# Editing a nanobody against the enamine deaminase RidA

The target was the enamine deaminase RidA from an unclassified member of the Acidobacteriota.

Target sequence: MKKTTTLLLLVLVTVAPVAAQKLEKINPPGLSKPASGTYTQIVRAGKLLFIAGQTATNSEGKVVGPGMKEQVDQVFANLLTALKSQGADFSQVVKMTTYVTSISEFRAPDVAAVRARWVGSSPPANTLVQIQQLADPAYKVEIEATAVLP

Starting nanobody, numbered sequentially along the chain: QWQLVESGGGLVQAGGSLRLSCTASGFTFSDYFMGWYRQTAGNEREWVAFITFAGATYYADSVKGRFTISRDNAKNTVYLQMNSLKPEDTAVYYCAAETPRSFGKADSKYKYWGQGTPVTVSS

Modelled complex:
Amino acid sequence: MKKTTTLLLLVLVTVAPVAAQKLEKINPPGLSKPASGTYTQIVRAGKLLFIAGQTATNSEGKVVGPGMKEQVDQVFANLLTALKSQGADFSQVVKMTTYVTSISEFRAPDVAAVRARWVGSSPPANTLVQIQQLADPAYKVEIEATAVLP
Amino acid sequence: QWQLVESGGGLVQAGGSLRLSCTASGFTFSDYFMGWYRQTAGNEREWVAFITFAGATYYADSVKGRFTISRDNAKNTVYLQMNSLKPEDTAVYYCAAETPRSFGKADSKYKYWGQGTPVTVSS
Repeated sequence: MKKTTTLLLLVLVTVAPVAAQKLEKINPPGLSKPASGTYTQIVRAGKLLFIAGQTATNSEGKVVGPGMKEQVDQVFANLLTALKSQGADFSQVVKMTTYVTSISEFRAPDVAAVRARWVGSSPPANTLVQIQQLADPAYKVEIEATAVLP
Repeated sequence: QWQLVESGGGLVQAGGSLRLSCTASGFTFSDYFMGWYRQTAGNEREWVAFITFAGATYYADSVKGRFTISRDNAKNTVYLQMNSLKPEDTAVYYCAAETPRSFGKADSKYKYWGQGTPVTVSS
């Protein structure tokens, strides 16, 4: 008597529970605190770091300027402050989105030199757009960034 | 090859002022943040202030409103104006040339250091 035993291999895929993604919402020292409380400067989701658009507002809440060069420098300094608060630097930035009120001012040689010094030899992906106005008419530039932590 | 030379330290009474200078050579000064640090005996160097490529400034809480950092790229020089000095400001003051990559890392090999200038504030 031949007994054919069909072994049904049930592959038990042990799905380890995916821990609920921890979101850390951070307003670091050295950045101006959002006055209205309608946004957070930094949201950390695992290795992903989302940095709110940085404007030419210094740590005292004052607009720097009036020139594009000085504003670009302040915006990058604010981005660095956010990155360092999370143990990162510009080498971990994968994407920037750059909003300006004038592309011709933003591309001026002295402004381009400041941008190159900040970004270094491994620049992130970037989108550059000209817009009608930023949240304060005195702002000429705003940059948001996404980083991947080590 | 590269060099950072601090000057302007000395002895001053509490409430007084000093201006430190740091002159750079052997590298492209405008490519660096410039910073000031200070060190008391037996302690790690403490960050005091820095200034970015185009003049954005940052200060430690202990010196805000009393100290002002500035730079003159034509003279390859960074300054620290120290006003309303207190005995706790007594330290050896160091200038540093830093990049965004090296900033905040006291032992980073991507940072240039001066030799230091001593400041003593007597009560």

Every structure and every statement about binding here came from computation rather than measurement.

Round 1. The S30T and F33H variant was predicted to bind far less tightly than its parent sequence, the starting nanobody. Binder Phe33 in CDR1 had rested against target Trp118, while binder Ser30 only grazed target Arg117. The variant could not be placed reliably. A more polar ring beside the tryptophan may have been the problem, but the edits were not separated.

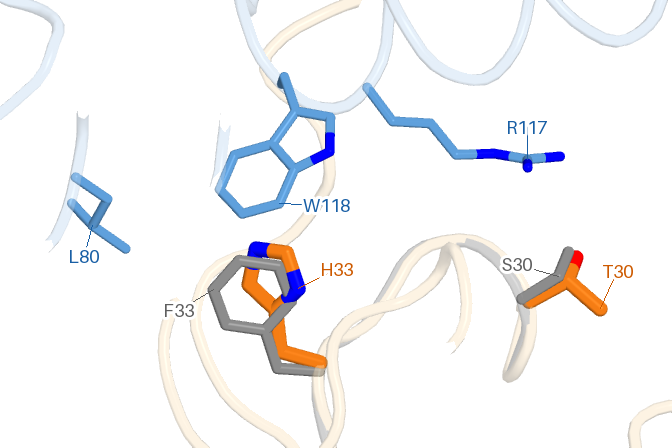
F33H and S30T near target Leu80, Arg117 and Trp118, with old side chains gray, new ones orange and target residues blue. Throughout, dashed lines are the polar contacts of just the one model drawn; the text goes by what most predictions agree on, which may be fewer bonds.

Round 2. For F33N with P100A, predicted affinity declined steeply. Binder Phe33 and CDR3 Pro100 had both leaned on target Trp118, and the proline also met target Phe90. No dependable pose remained, perhaps because both edits removed nonpolar surface from this aromatic patch.

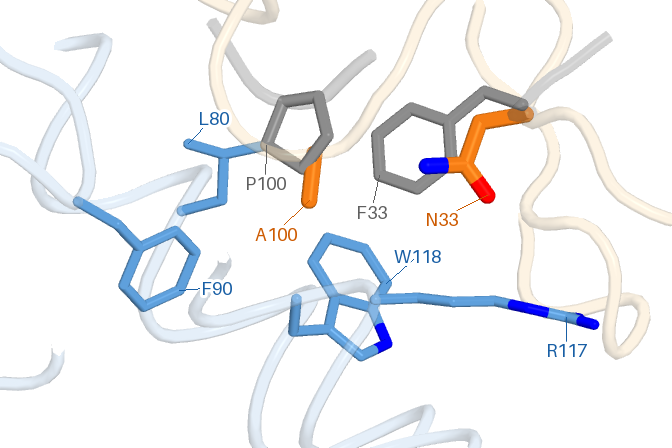
P100A and F33N with target Leu80, Phe90, Arg117 and Trp118.

Round 3. With F53Y and F103Y, computed binding was much weaker than for the parent sequence. Binder Phe53 in CDR2 had lain against target Arg117 and Trp118, and binder Phe103 in CDR3 against target Leu80 and Lys84. Each ring gained only a hydroxyl, yet no convincing complex emerged. Burying a hydroxyl without a partner is costly, which could have applied at either site.

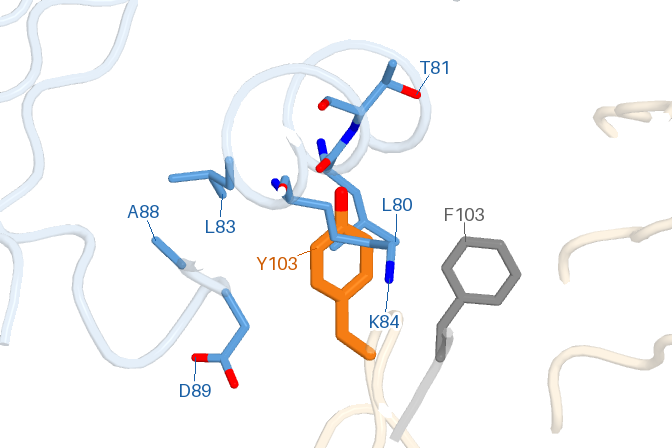
F103Y, overlaid on the earlier pose, near target Leu80, Lys84 and Asp89.

Round 4. According to the structural model, S30D and A106S increased binding, and both entered the parent sequence. Where the serine had only brushed target Arg117, binder Asp30 made a backbone hydrogen bond with it, and its negative charge plausibly suited that neighbor. Binder position 106 in CDR3 had no lasting contact before or after, making Asp30 the likelier contributor, though neither edit was tried alone.

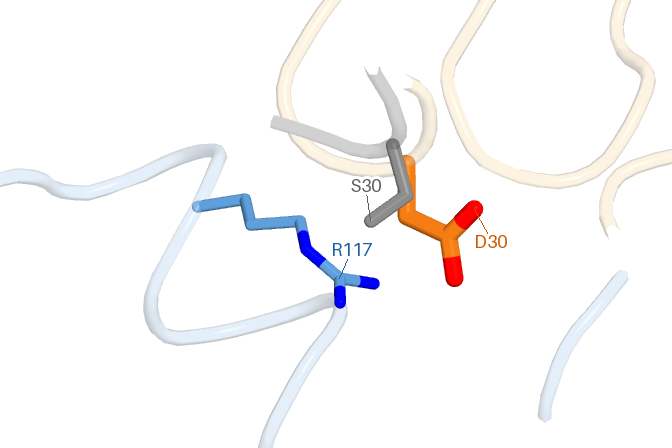
S30D beside target Arg117.

Round 5. Once D31R and Y58N were made, the binder was expected to grip more tightly, and both were carried forward. Binder Arg31 in CDR1 gave up the aspartate's salt bridge to target Arg117. In CDR2, Tyr58 had hydrogen-bonded to target Gln74 and touched Ala77; the smaller asparagine bonded to target Gln74, Asn78, Thr81 and the Ser59 backbone. Binder Trp47 and Phe50 gained packing, while Ala54, Gly55 and Phe103 lost backbone hydrogen bonds. An amide both donates and accepts hydrogen bonds, which probably suited this polar patch.

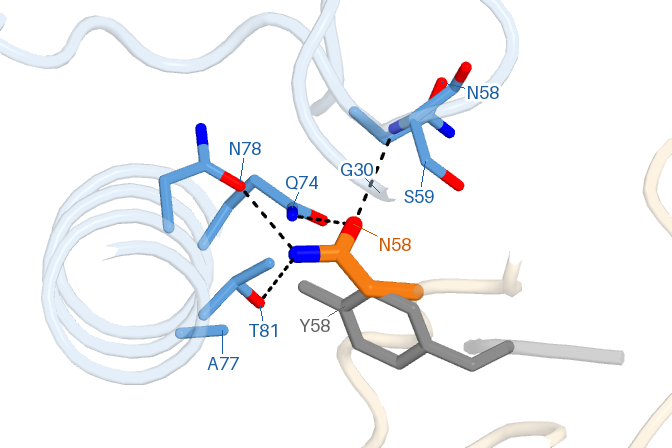
Y58N among target Ser59, Gln74, Ala77, Asn78 and Thr81.

Round 6. Introducing F53Y alone sharply decreased predicted affinity. Binder Tyr53 still lay against target Arg117 and Trp118. Elsewhere, binder Ala54 regained a backbone hydrogen bond to target Asp73, while binder Pro100 lost its backbone bond with target Phe90. These changes did not clearly explain so large a drop, but together with round 3 the result suggested that a hydroxyl was unwelcome here.

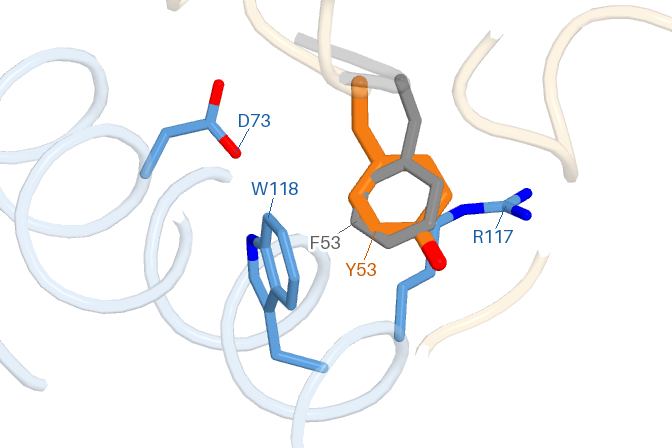
F53Y with target Asp73, Arg117 and Trp118.

Round 7. The R31D and N58F variant was modelled as binding less tightly than the parent sequence. Binder Asp31 recovered its salt bridge to target Arg117, but binder Phe58 merely touched target Ala77, having no polar group to continue the asparagine's hydrogen bonds. The pose moved, and binder Trp47 and Phe50 lost packing. The salt bridge apparently could not make up the difference.

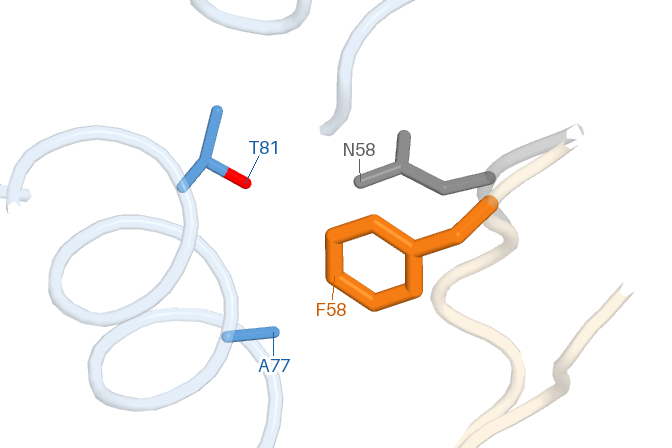
N58F near target Ala77 and Thr81, with the old binder overlaid on the new pose.

Round 8. For N58Y, predicted affinity fell far below that of the parent sequence. Binder Asn58 had linked target Ser59, Gln74, Asn78 and Thr81, and with tyrosine restored there was no trustworthy pose. This reversal pointed to asparagine as the useful edit of round 5. Tyrosine had been accommodated alongside binder Asp31, so its cost probably depended on the surrounding sequence.

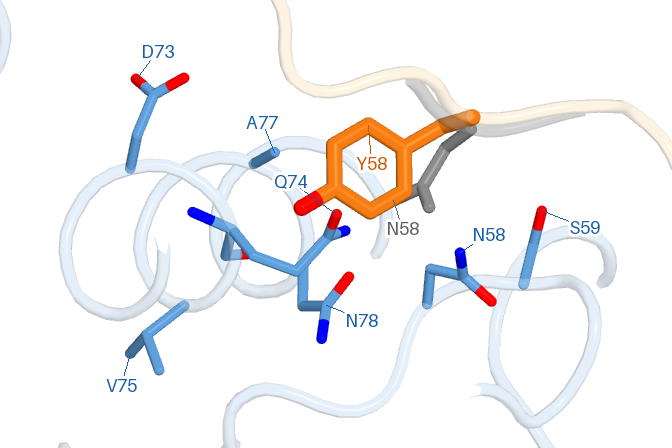
N58Y, overlaid on the earlier pose, near target Ser59, Gln74 and Asn78.

Round 9. With A56H and R101S, computed binding was far weaker. Binder Ala56 in CDR2 had sat against target Asp73 and Gln74, with a backbone hydrogen bond to the aspartate, and binder Arg101 in CDR3 had touched target Ser91. The variant's placement was uncertain. Histidine may have crowded the target helix, serine may have been too short, or both.

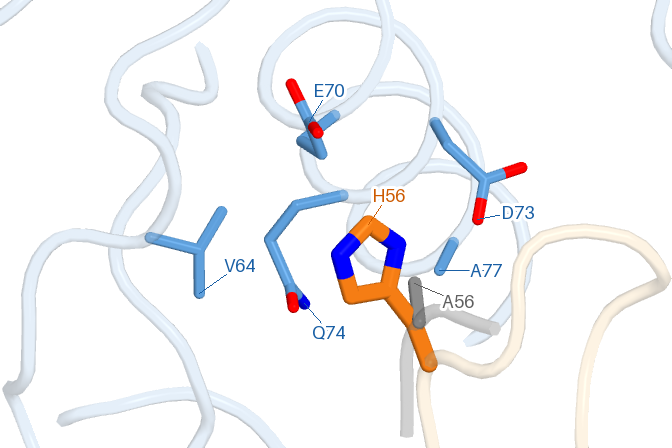
A56H with target Glu70, Asp73, Gln74 and Ala77.

Round 10. In the model, N58F and P100A greatly decreased binding. The edits removed the amide of binder Asn58 and the proline ring that had met target Phe90 and Trp118, and no reliable arrangement was found. Each had already appeared in an unfavorable pair, but their separate costs remained unknown.

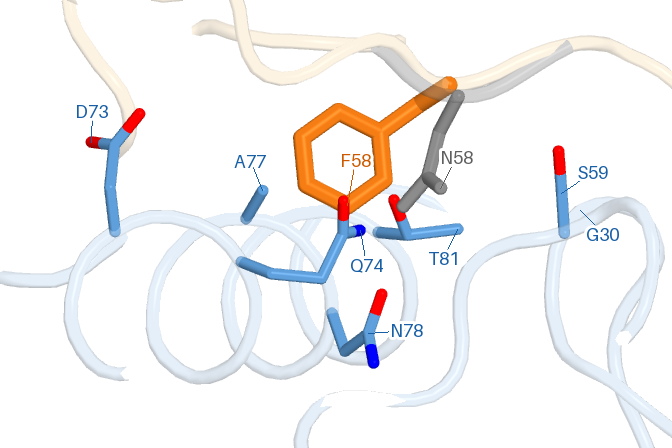
N58F, overlaid on the earlier pose, near target Ser59, Gln74, Asn78 and Thr81.

Round 11. Once F33L was made, the predicted grip tightened, and the edit joined the parent sequence. Binder Phe33 had contacted target Leu80 and Trp118, whereas leucine kept only Trp118, so the contacts alone did not explain the gain. Unlike the histidine and asparagine tried earlier, leucine was wholly nonpolar, and it may have fitted more comfortably than a rigid ring.

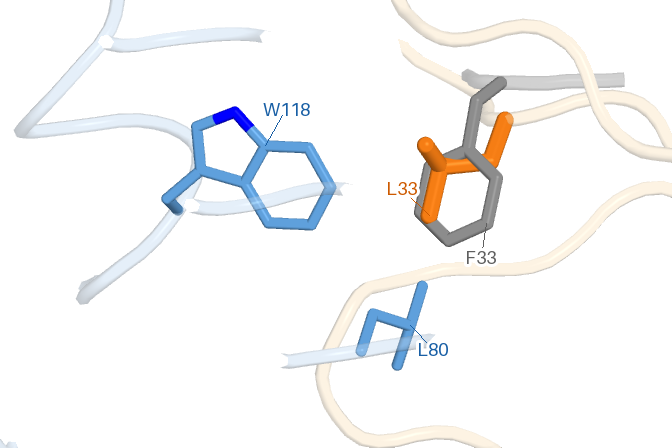
F33L beside target Leu80 and Trp118.

Round 12. Introducing N58R and Y59F lowered predicted affinity. Binder Arg58 hydrogen-bonded to target Thr81 and the Gly30 backbone, but lost the links to target Ser59, Gln74 and Asn78. Binder Tyr59 had engaged target Ser59 and Glu60, and phenylalanine held neither. The binder shifted, gaining bonds to target Asp73 but losing packing through its own Trp47. Arginine was perhaps too long for the asparagine's niche, although the lost hydroxyl could also have mattered.

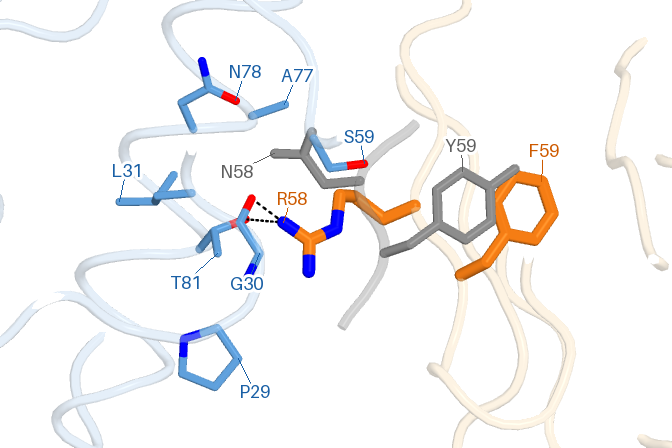
N58R and Y59F with target Gly30, Ser59, Asn78 and Thr81.

Round 13. The G104R variant was predicted to bind about as tightly as the parent sequence, and was not kept. Binder Gly104 in CDR3 had skimmed target Gly87, Ala88 and Asp89. Arginine added a backbone hydrogen bond to target Asp89 and contact with Gln92, gains possibly offset by the cost of ordering a long, flexible side chain.

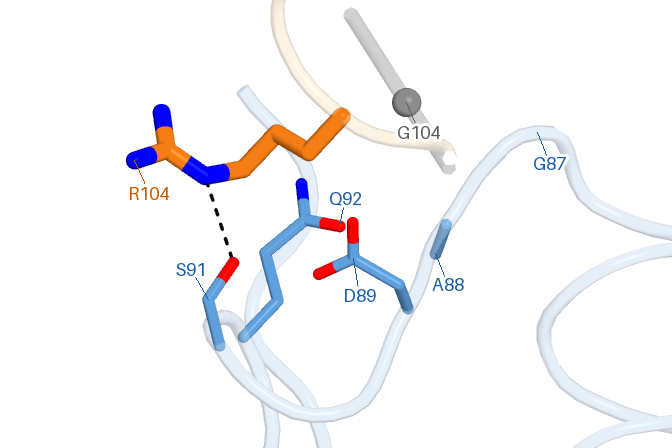
G104R near target Gly87, Ala88, Asp89 and Gln92.

Round 14. For P100F with R101Y, computed affinity declined. Binder Phe100 still met target Phe90 and Trp118 but lacked the proline's backbone hydrogen bond. Binder Arg101 had touched target Ser91 and bonded to the backbones of target Trp118 and Val119, whereas tyrosine only rested on target Gly120. Binder Leu33, Trp47 and Phe103 lost packing, and binder Lys111 came near the like-charged target Lys84. The bulky rings seemed to disturb how CDR3 sat.

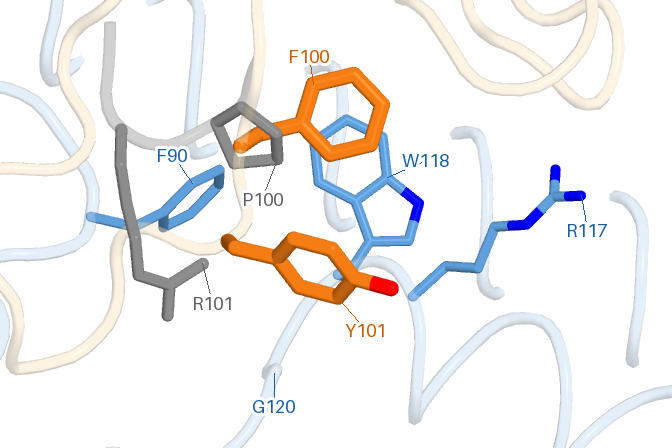
R101Y and P100F near target Phe90, Trp118 and Gly120, with the old binder overlaid on the new pose.

Round 15. With T52S and A54G, predicted binding was weaker than for the parent sequence. Each edit removed a methyl group from CDR2. Binder Ser52 kept the threonine's hydrogen bond to target Asp73 and contact with Trp118, but binder Gly54 scarcely reached Asp73, where alanine had packed. Binder Tyr59 also lost contact with target Glu60. A less snug fit was a plausible cause.

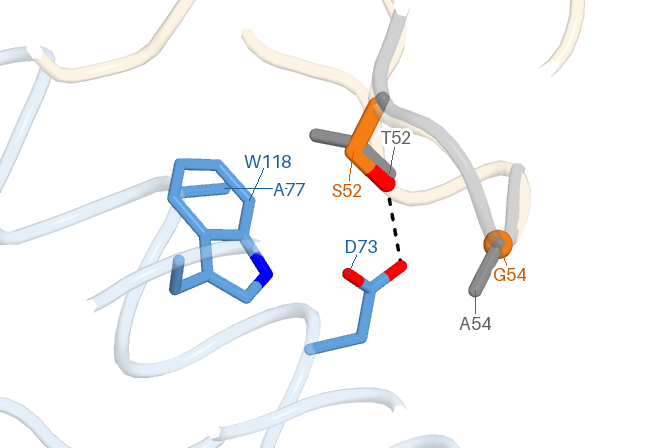
T52S and A54G with target Asp73, Ala77 and Trp118.

The best design was the one from round 11, carrying S30D, D31R, F33L, Y58N and A106S. It was predicted to bind far better than the start, with a confidently modelled interface.

Final sequence: QWQLVESGGGLVQAGGSLRLSCTASGFTFDRYLMGWYRQTAGNEREWVAFITFAGATNYADSVKGRFTISRDNAKNTVYLQMNSLKPEDTAVYYCAAETPRSFGKSDSKYKYWGQGTPVTVSS

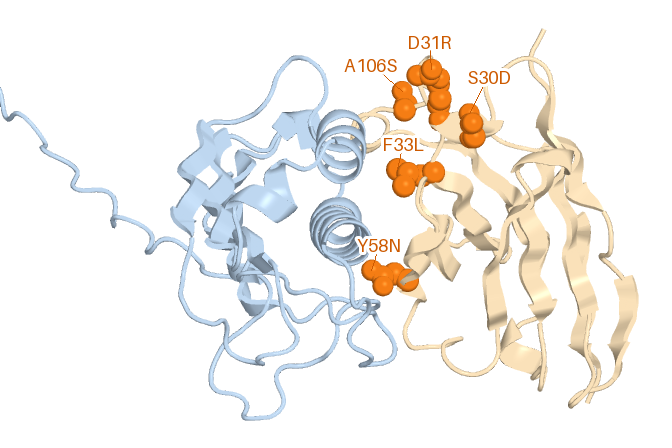
The final complex, with the target pale blue, the binder pale orange and side chains that differ from the start as orange spheres.

Around target Trp118 and Phe90, the predictions favored nonpolar binder side chains: Leu33, Phe53 and Pro100, with Arg101 bonding to the nearby target backbone. At target Ser59, Gln74, Asn78 and Thr81, they favored a compact amide, binder Asn58, accompanied by packing from Trp47 and Phe50. Small binder residues, Thr52, Ala54 and Ala56, fitted against target Asp73, while binder Asp30 met target Arg117 and binder Phe103 met target Lys84 and Asp89.

The predictions most clearly disfavored tyrosine in place of binder Phe53 or Asn58. Paired edits also argued, less directly, against polar residues at binder position 33, phenylalanine or arginine at 58, replacing Pro100 or Arg101, and resizing the small CDR2 residues. Overall, they favored side chains matched in size and polarity to each patch over simply adding contacts.